A glutamate ends the target chain shown here, placing an acidic side chain at the tip of its C-terminal tail. The target is a nonstructural protein from unclassified Microviridae, or possibly one domain of it, and the binder is an antibody Fv.

Target sequence: MAIQQIYALRDIKVDAFNKPVLLQNRAVLERALIDAIHDEGNTISIHPEDFQAFHLGEYDESTGKITAKPAEHLFNLSDLGE

Starting design: VH: EVQLVESGGGLVQPGGSLRLSCAASGFTLSNKFMHWVRQSPGKGLEWVARINTGSGYARYADSVKGRFTISADTSKNTAYLQMNSLRAEDTAIYYCSRLVRINGVYRSYWGQGTLVTVSS VL: DIQMTQSPILLSASVGDRVTITCRASQDITDILAWYQQRTNGSPRLLIYSATNLASGVPSRFSGSRSGTDFTLTISSLQPEDEADYYCQQYLRLPLTFGAGTKVEIK

Computed backbone of the complex, before any changes:
């Protein structure tokens, strides 16, 4: 029934993707990242300039099917507001 | 109590320079975003620059790139805005500002502002 | 850049009136919008964050709403101390951008 989007942050300093997350849409991702960069003490808030956001595919909750695609760059965390 | 206090504004001729200070108290500047925002009758509120005080990474509005430099000295708990090659359109009240999320609640802090007038 | 178009520029109302200020974003910013109050000779004060969330210490007569890229600040019963300039601001992306402001006057 519900389609979840698969997102991951790429850490450009280690040239690797972090653990992917399932979220409803890009707007949910953006709010989570805005909140995260304003929280103290996590890696994202310390070095947001090292991270890029990517869309990797979809997950169908009704079937368990993952539909992957080549990683699509969405935005750099350095471009997010305060 | 968190406070931000700007200083260093004044009257300067076009082409001149000024350095603004934003002294912080009630919190430590390490690994904090700090902004400069200016306000003028002609352009209203305008974001100028942001610094990550831990890494030194800075971002600037296009209108000030190459002329302004934002910096911070965590040992003095102070952020700075070095303004060079000033123009009449830079005339404004300059605020430093911080937005922070604590226990899921956003809080916004602004200083009282410091006036910069660029006039021949 | 994301433009914020705010209206009206000037609003004159009586104590007790319901006041509505609108702001339109030039592109989708989701709910990542703030409302600020600025009294004469004062600094901006955060009223609303995330389009609808009341900031700490702000009276409950203030509220925010969103419909797509249209955002509304409402004062349910205008008080004398609410005479001020009001600004919307998107904080999703740099450059941070503000509406041009709405001056609220008491008749």
């Amino acid at each position: 029934m519900a389609i979840q989007q698969i997102y991951a942050l790429r850490d450009i300093k280690v040239d690797a993707f972090n653990k992917p997350v399932l979220l409803q849409n890009r707007a949910v991702l953006e709010r989570a990242l805005i909140d995260a960069i304003h929280d103290e003490g996590n890696t994202i808030s310390i070095h947001p300039e090292d991270f890029q956001a990517f869309h990797l595919g979809e997950y169908d909750e009704s079937t368990g099917k993952i539909t992957a695609k080549p990683a699509e760059h969405l935005f750099n965390l350095s471009d997010l507001g305060e | 109590e968190v406070q931000l206090v700007e200083s260093g504004g004044g009257l300067v001729q076009p082409g001149g320079s000024l350095r603004l200070s934003c002294a912080a108290s009630g919190f430590t500047l390490s690994n904090k975003f700090m902004h400069w925002v200016r306000q003028s009758p002609g352009k209203g509120l305008e974001w100028v620059a942001r610094i990550n005080t831990g890494s030194g990474y800075a971002r600037y509005a296009d209108s000030v790139k190459g002329r302004f430099t934002i910096s911070a000295d965590t040992s003095k708990n102070t952020a700075y805005l070095q303004m060079n090659s000033l123009r009449a359109e830079d005339t404004a009240i300059y605020y430093c500002s911080r937005l922070v999320r604590i226990n899921g609640v956003y809080r916004s802090y602004w200083g009282q502002g410091t006036l910069v007038t660029v006039s021949s | 850049d994301i433009q914020m178009t705010q209206s009206p520029i000037l609003l004159s109302a009586s104590v007790g009136d319901r006041v509505t200020i609108t702001c339109r974003a030039s592109q989708d910013i989701t709910d990542i919008l703030a409302w600020y109050q600025q009294r004469t000779n004062g600094s901006p004060r955060l009223l609303i964050y995330s389009a609808t969330n009341l900031a700490s210490g702000v009276p409950s007569r203030f509220s925010g709403s969103r419909s797509g890229t249209d955002f509304t600040l409402t004062i349910s019963s205008l008080q004398p101390e609410d005479e001020a300039d009001y600004y919307c601001q998107q904080y999703l992306r740099l450059p941070l951008t503000f509406g041009a402001g709405t001056k609220v006057e008491i008749k």

Every structure and binding outcome here comes from computation, and none from experiment. Numbering is sequential along each chain, without a standard antibody scheme. Binder residues carry VH or VL, and unprefixed residues belong to the target.

In the starting model, VH H35 rests against that glutamate, E82. Basic VH side chains pair with D35, D39, E40 and D79, while VL loops cover the helix bearing A27, E30, R31 and I34.

## Candidate 1: VH 33

VH F33->W enlarges a ring that lies against P48. The mutation is predicted to be neutral and is not kept. Tryptophan retains P48, reaches E82 and hydrogen-bonds to the S45 backbone, but VH N52 and VH S55 lose their hydrogen bonds to I46 and E49. These changes may cancel.

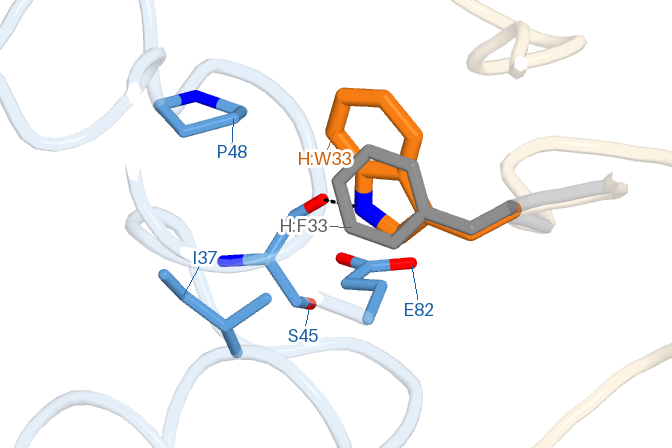
VH F33->W, with the old side chain gray, the new one orange, and target I37, S45, P48 and E82 blue. In every panel, a dashed line is a polar contact in that particular model; the text goes by what most predictions agree on, which may be fewer bonds.

## Candidate 2: VH 34, 102 and 105

VH M34->I/I102->E/V105->E changes residues that have no steady contact with the target. Predicted binding is about the same, and the starting design stays. VH E102 comes near the like-charged E40, apparently at little cost, while the other replacements remain unengaged.

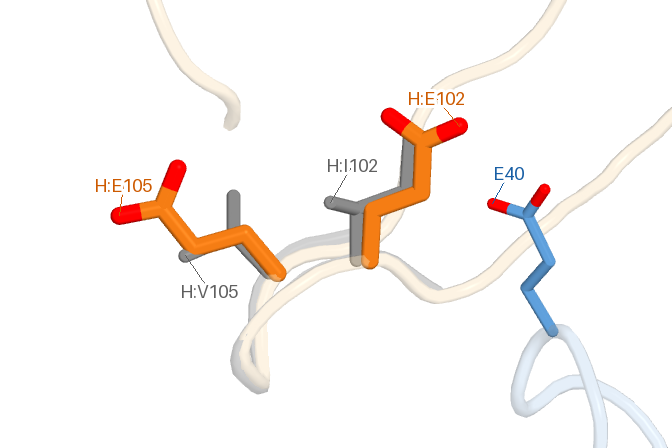
VH I102->E/V105->E with target E40.

## Candidate 3: VH 101

VH R101->T replaces an arginine that leans on D35 and H38 and forms salt bridges with D35 and D39. The candidate is a poorer predicted binder and is dropped. Its placement is too uncertain to assign contacts, but a short, uncharged threonine probably cannot replace those ion pairs.

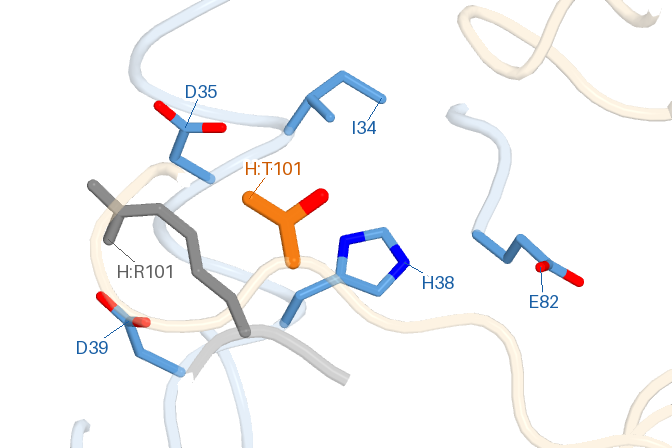
VH R101->T laid onto the earlier design's pose, with target I34, D35, H38, D39 and E82.

## Candidate 4: VH 99

VH L99->H puts a polar ring where leucine touches H38. The result is a predicted gain, making this the best design so far. Histidine settles against E82, as does VL Y91, and VH N52 gains a hydrogen bond to E49. A polar neighbor may suit the terminal glutamate better than a hydrocarbon does.

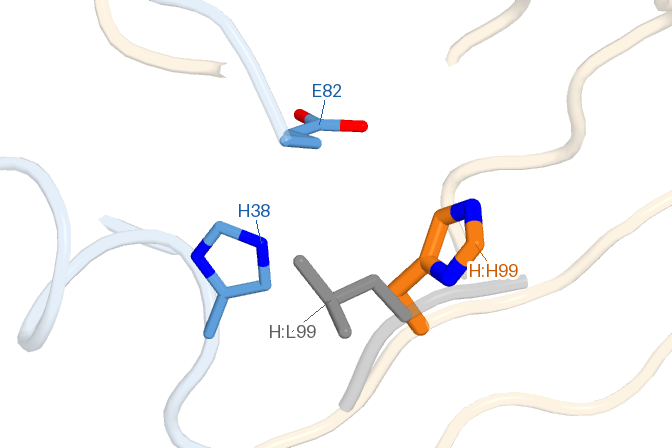
VH L99->H with target H38 and E82.

## Candidate 5: VH 33

VH F33->Y adds a hydroxyl to a ring now touching I37, P48 and E82. The predicted effect is neutral, so phenylalanine stays. Tyrosine keeps the same partners, suggesting that the ring does the work. VH K32 trades its E40 salt bridge for a hydrogen bond to the D39 backbone.

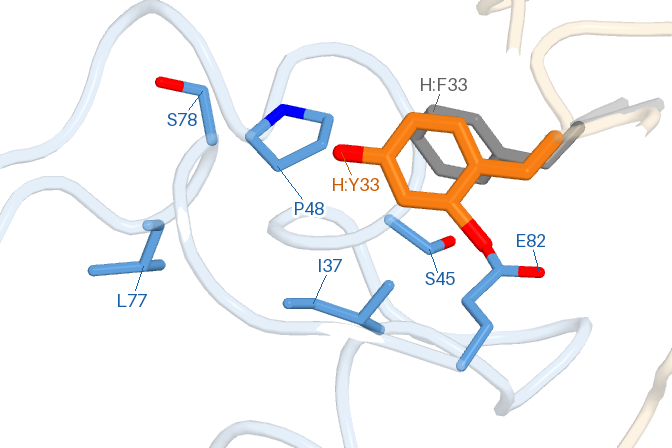
VH F33->Y with target I37, S45, P48, L77, S78 and E82.

## Candidate 6: VL 91

VL Y91->I replaces a ring in contact with I34 and E82. The candidate is predicted to bind more weakly and is set aside. Isoleucine instead meets G81, through packing and a backbone hydrogen bond, while VL L96 loses G81. The shorter, branched side chain may lack the reach this position needs.

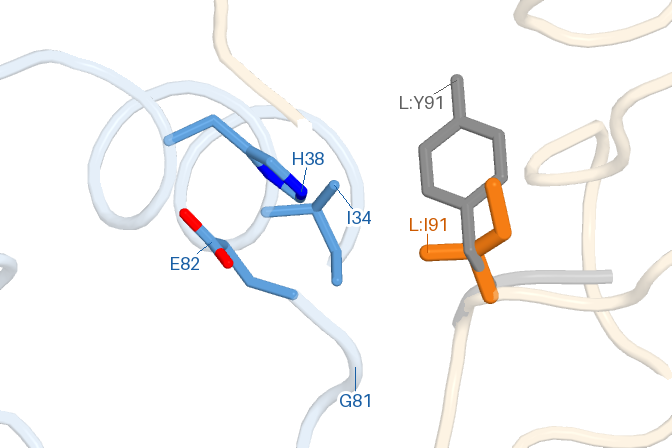
VL Y91->I with target I34, H38, G81 and E82.

## Candidate 7: VL 93

VL R93->M removes a charge that pairs with E30 but also lies near R26. Predicted binding is essentially unchanged, and arginine is retained. Methionine only grazes D79, L80 and G81. Relief from repulsion may offset the lost salt bridge.

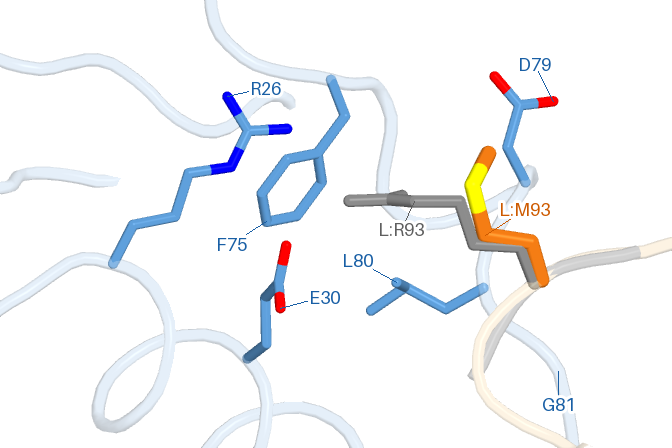
VL R93->M with target R26, E30, F75, D79, L80 and G81.

## Candidate 8: VH 32, 50 and 100

VH K32->Q/R50->M/V100->G replaces a lysine paired with E40, an arginine hydrogen-bonded to the S78 and L80 backbone, and a valine touching E40. A large predicted loss follows, and nothing is kept. The complex cannot be modelled reliably. Removing positive charges opposite an acidic surface is a plausible cause, though no single mutation can be blamed.

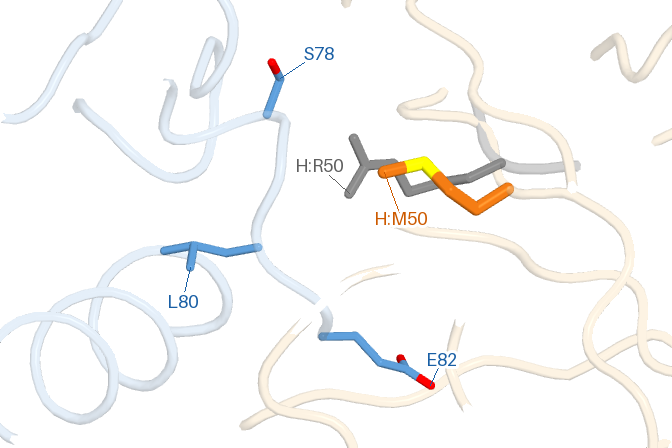
VH R50->M with target S78, L80 and E82.

## Candidate 9: VH 100

VH V100->Y puts a large ring where valine rests on E40. The mutation is predicted to be deleterious and is discarded. Tyrosine merely brushes H38 and E40, so its bulk seems to fit less well than the compact valine.

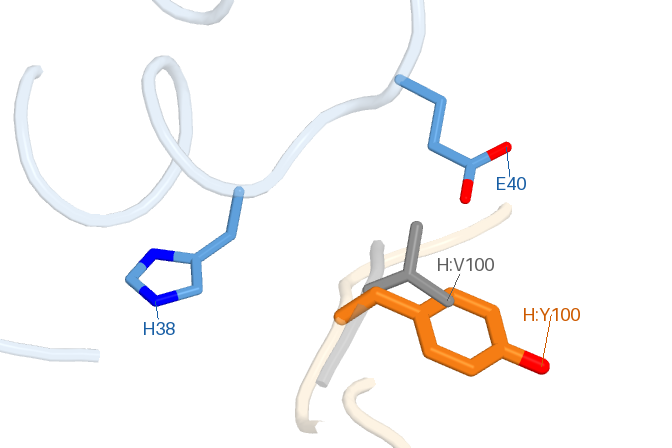
VH V100->Y with target H38 and E40.

## Candidate 10: VH 33 and 98, VL 91

VH F33->Y/VH R98->A/VL Y91->F alters, respectively, the ring on I37, P48 and E82, an arginine paired with E40, and the ring on I34 and E82. The predicted effect is negative, and the set is dropped. Both new rings touch E82 but lose their other packing partners, and VL F91 adds a backbone hydrogen bond to E82. VH A98 makes no steady contact, and VH K32 also releases E40. The lost ion pairs may explain the result, particularly as VH F33->Y alone is neutral.

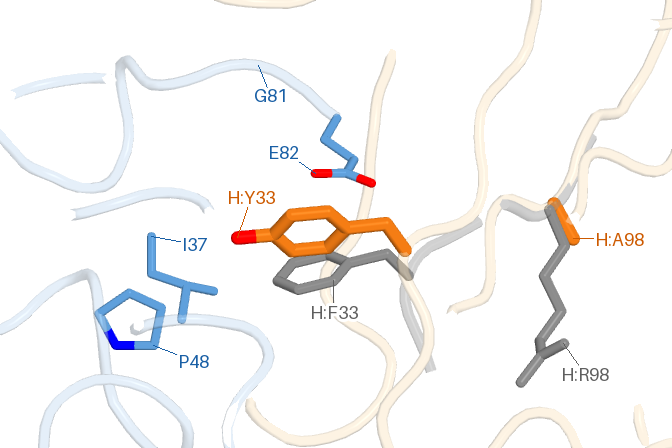
VH F33->Y/R98->A, with the old binder laid onto the new pose, and target I37, P48, G81 and E82.

## Candidate 11: VL 30

VL T30->P replaces a threonine lying against A27. This is a better predicted binder and becomes the best design so far, with VH H99 retained. Proline keeps the A27 contact, and VL I32 picks up E30. Its constrained backbone may hold the loop in a shape that suits the helix.

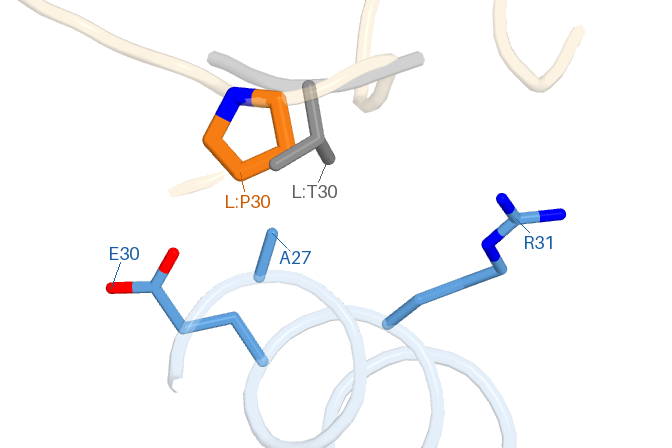
VL T30->P with target A27, E30 and R31.

## Candidate 12: VH 106, VL 31 and 32

VH Y106->W/VL D31->E/VL I32->G changes a tyrosine that hydrogen-bonds to D35 and touches H38, an aspartate paired with R31, and an isoleucine covering E30, R31 and I34. The candidate is predicted to bind far more weakly and is rejected. Tryptophan contacts I34, H38 and E82, and VL E31 keeps the salt bridge, but glycine has no steady partner. Uncovering the helix is a likely cost, although that change is not tested alone.

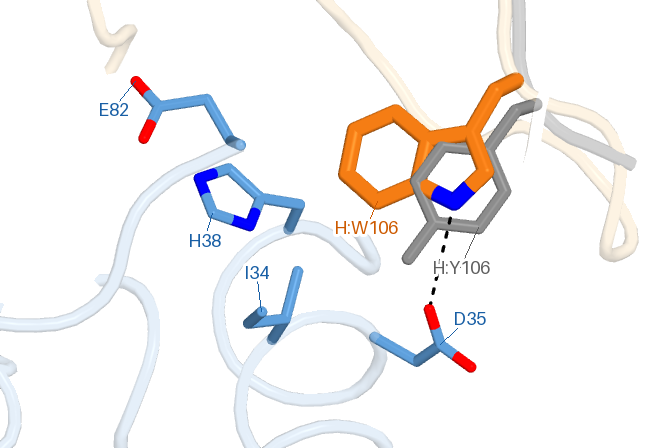
VH Y106->W with target I34, D35, H38 and E82.

## Candidate 13: VH 33 and 106, VL 91

VH F33->Y/VH Y106->W/VL Y91->K changes three rings: the first touches I37, P48 and E82, the second D35 and H38, and the third I34 and E82. The predicted gain is large, and all three mutations enter the best design so far.

VH Y33 now lies on I37 and H38, while VH W106 spans I34, H38 and E82. VL K91 rests against E82, with a hydrogen bond between their backbones. E82 also gains contact with VL I32 and switches its hydrogen bond from VH H35 to VH H99. Together the mutations seem to enclose the glutamate better. The lysine's charge may help, although no salt bridge is modelled for it.

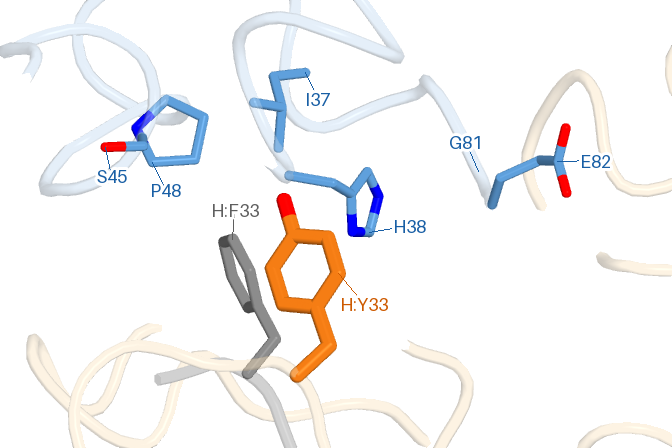
VH F33->Y with target I37, H38, S45, P48, G81 and E82.

## Candidate 14: VL 92

VL L92->Y replaces a leucine that touches E30 and shares a backbone hydrogen bond with G81. The outcome is a predicted loss, so leucine stays. Tyrosine keeps these contacts and adds a hydrogen bond to E30, but VL P30 loses A27 and VL I32 loses I34. The ring may push the neighboring loop off the helix.

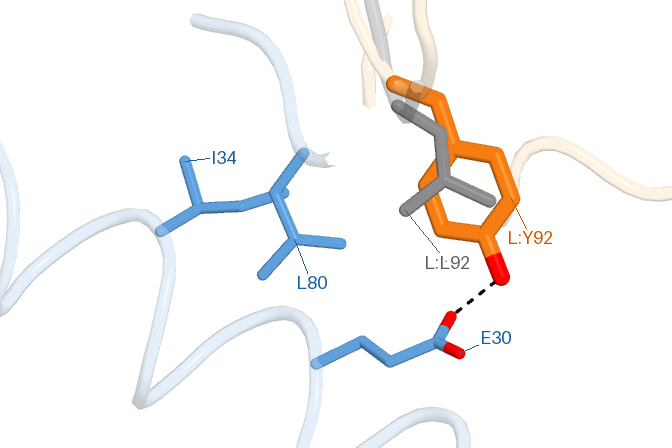
VL L92->Y with target E30, I34 and L80.

## Candidate 15: VH 99 and 106, VL 91

VH H99->L/VH W106->Y/VL K91->Y restores the starting residues at positions that all contact E82, with the tryptophan also touching I34 and H38. The candidate is a far poorer predicted binder and is not adopted. The earlier contacts with H38, D35 and I34 return, but none of these side chains packs against E82, although VH L99 has a backbone hydrogen bond to it. This suggests that the group around E82 matters, without separating its members' contributions.

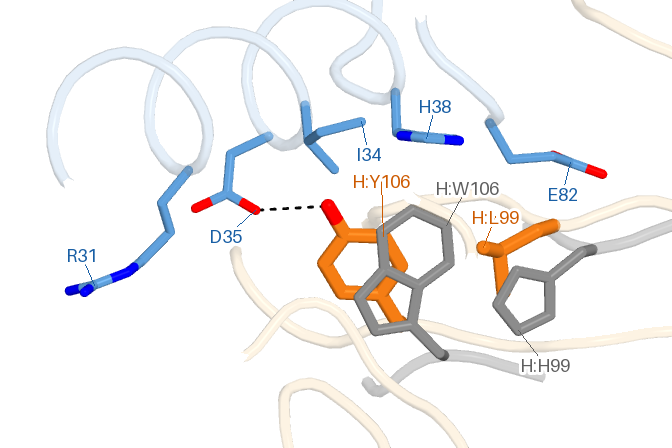
VH W106->Y/H99->L with target R31, I34, D35, H38 and E82.

## Candidate 16: VH 31, 55 and 101

VH N31->L/S55->T/R101->M changes an asparagine skimming S45 and I46, a serine hydrogen-bonded to E49, and the arginine paired with D35 and D39. The combination is predicted to be deleterious and is left behind. Leucine has no steady contact, threonine keeps the E49 bond and touches H47, and methionine scarcely reaches H38. VH H99 also loses its hydrogen bond to E82. The missing arginine is the likeliest cause, in keeping with candidate 3.

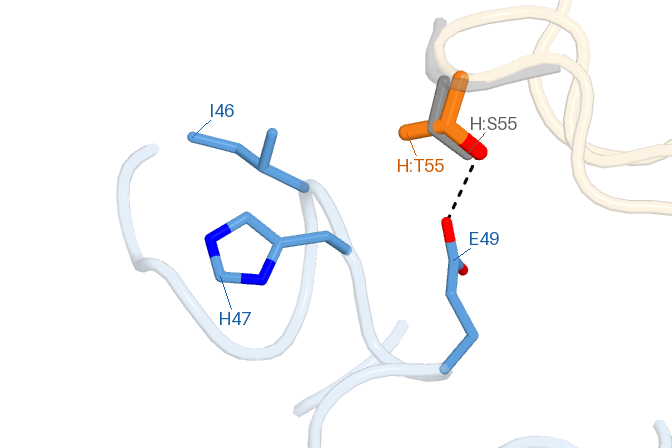
VH S55->T with target I46, H47 and E49.

## Candidate 17: VH 33 and 55, VL 50

VH Y33->H/VH S55->H/VL S50->R replaces the ring on I37 and H38, the serine bonded to E49, and a serine in faint contact with R31 and E82. The predicted effect is negative, and none is carried forward. VH H33 only grazes I37 and H38, while VH H55 touches H47 and hydrogen-bonds to E49 and the I46 backbone, which VH N52 releases. VL R50 forms salt bridges with D35 and E82 but sits near R31. Repulsion and looser packing may outweigh the new bonds.

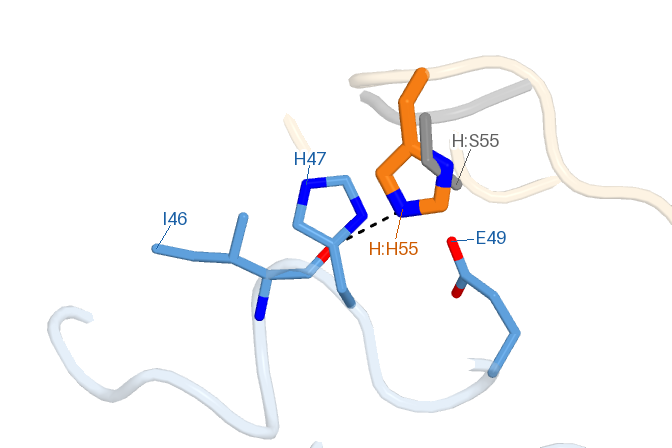
VH S55->H with target I46, H47 and E49.

## The resulting design

Candidate 13 is the best overall and is predicted to bind far more tightly than the starting design. It carries VH F33->Y/L99->H/Y106->W and VL T30->P/Y91->K.

Final design: VH: EVQLVESGGGLVQPGGSLRLSCAASGFTLSNKYMHWVRQSPGKGLEWVARINTGSGYARYADSVKGRFTISADTSKNTAYLQMNSLRAEDTAIYYCSRHVRINGVWRSYWGQGTLVTVSS VL: DIQMTQSPILLSASVGDRVTITCRASQDIPDILAWYQQRTNGSPRLLIYSATNLASGVPSRFSGSRSGTDFTLTISSLQPEDEADYYCQQKLRLPLTFGAGTKVEIK

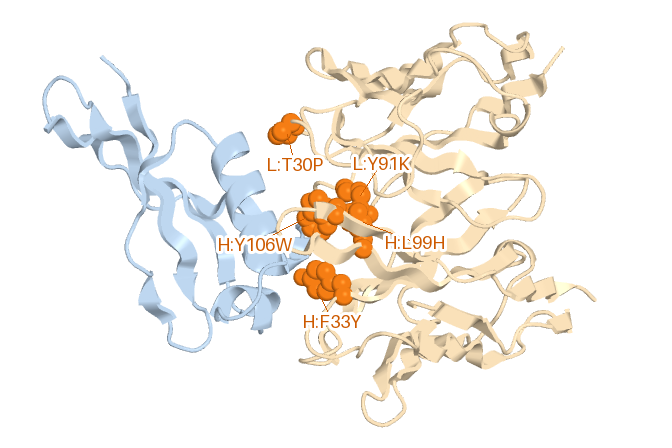
The whole final complex, with the target pale blue, the binder pale orange, and side chains that differ from the start as orange spheres.

## What the target wants

The predictions favor surrounding E82 with histidine at VH 99, tryptophan at VH 106 and lysine at VL 91, with tyrosine at VH 33 covering I37 and H38. Only the histidine shows a benefit on its own; the others are supported as a combination.

Along the helix, they favor proline at VL 30 and retaining the aliphatic VL I32 and VL L92. Across the acidic surface, they favor keeping positive charge, most clearly VH R101 opposite D35 and D39. Evidence for VH K32 and VH R98 near E40, and VH R50 at the S78 and L80 backbone, comes only from combined mutations. VL 93, VH 102 and VH 105 appear tolerant of the changes tried.

The predictions disfavor stripping those VH charges, placing bulky tyrosine at VH 100 or VL 92, using isoleucine at VL 91, and probably reducing VL 32 to glycine. An added hydrogen bond or salt bridge need not improve predicted binding when it costs packing against the helix.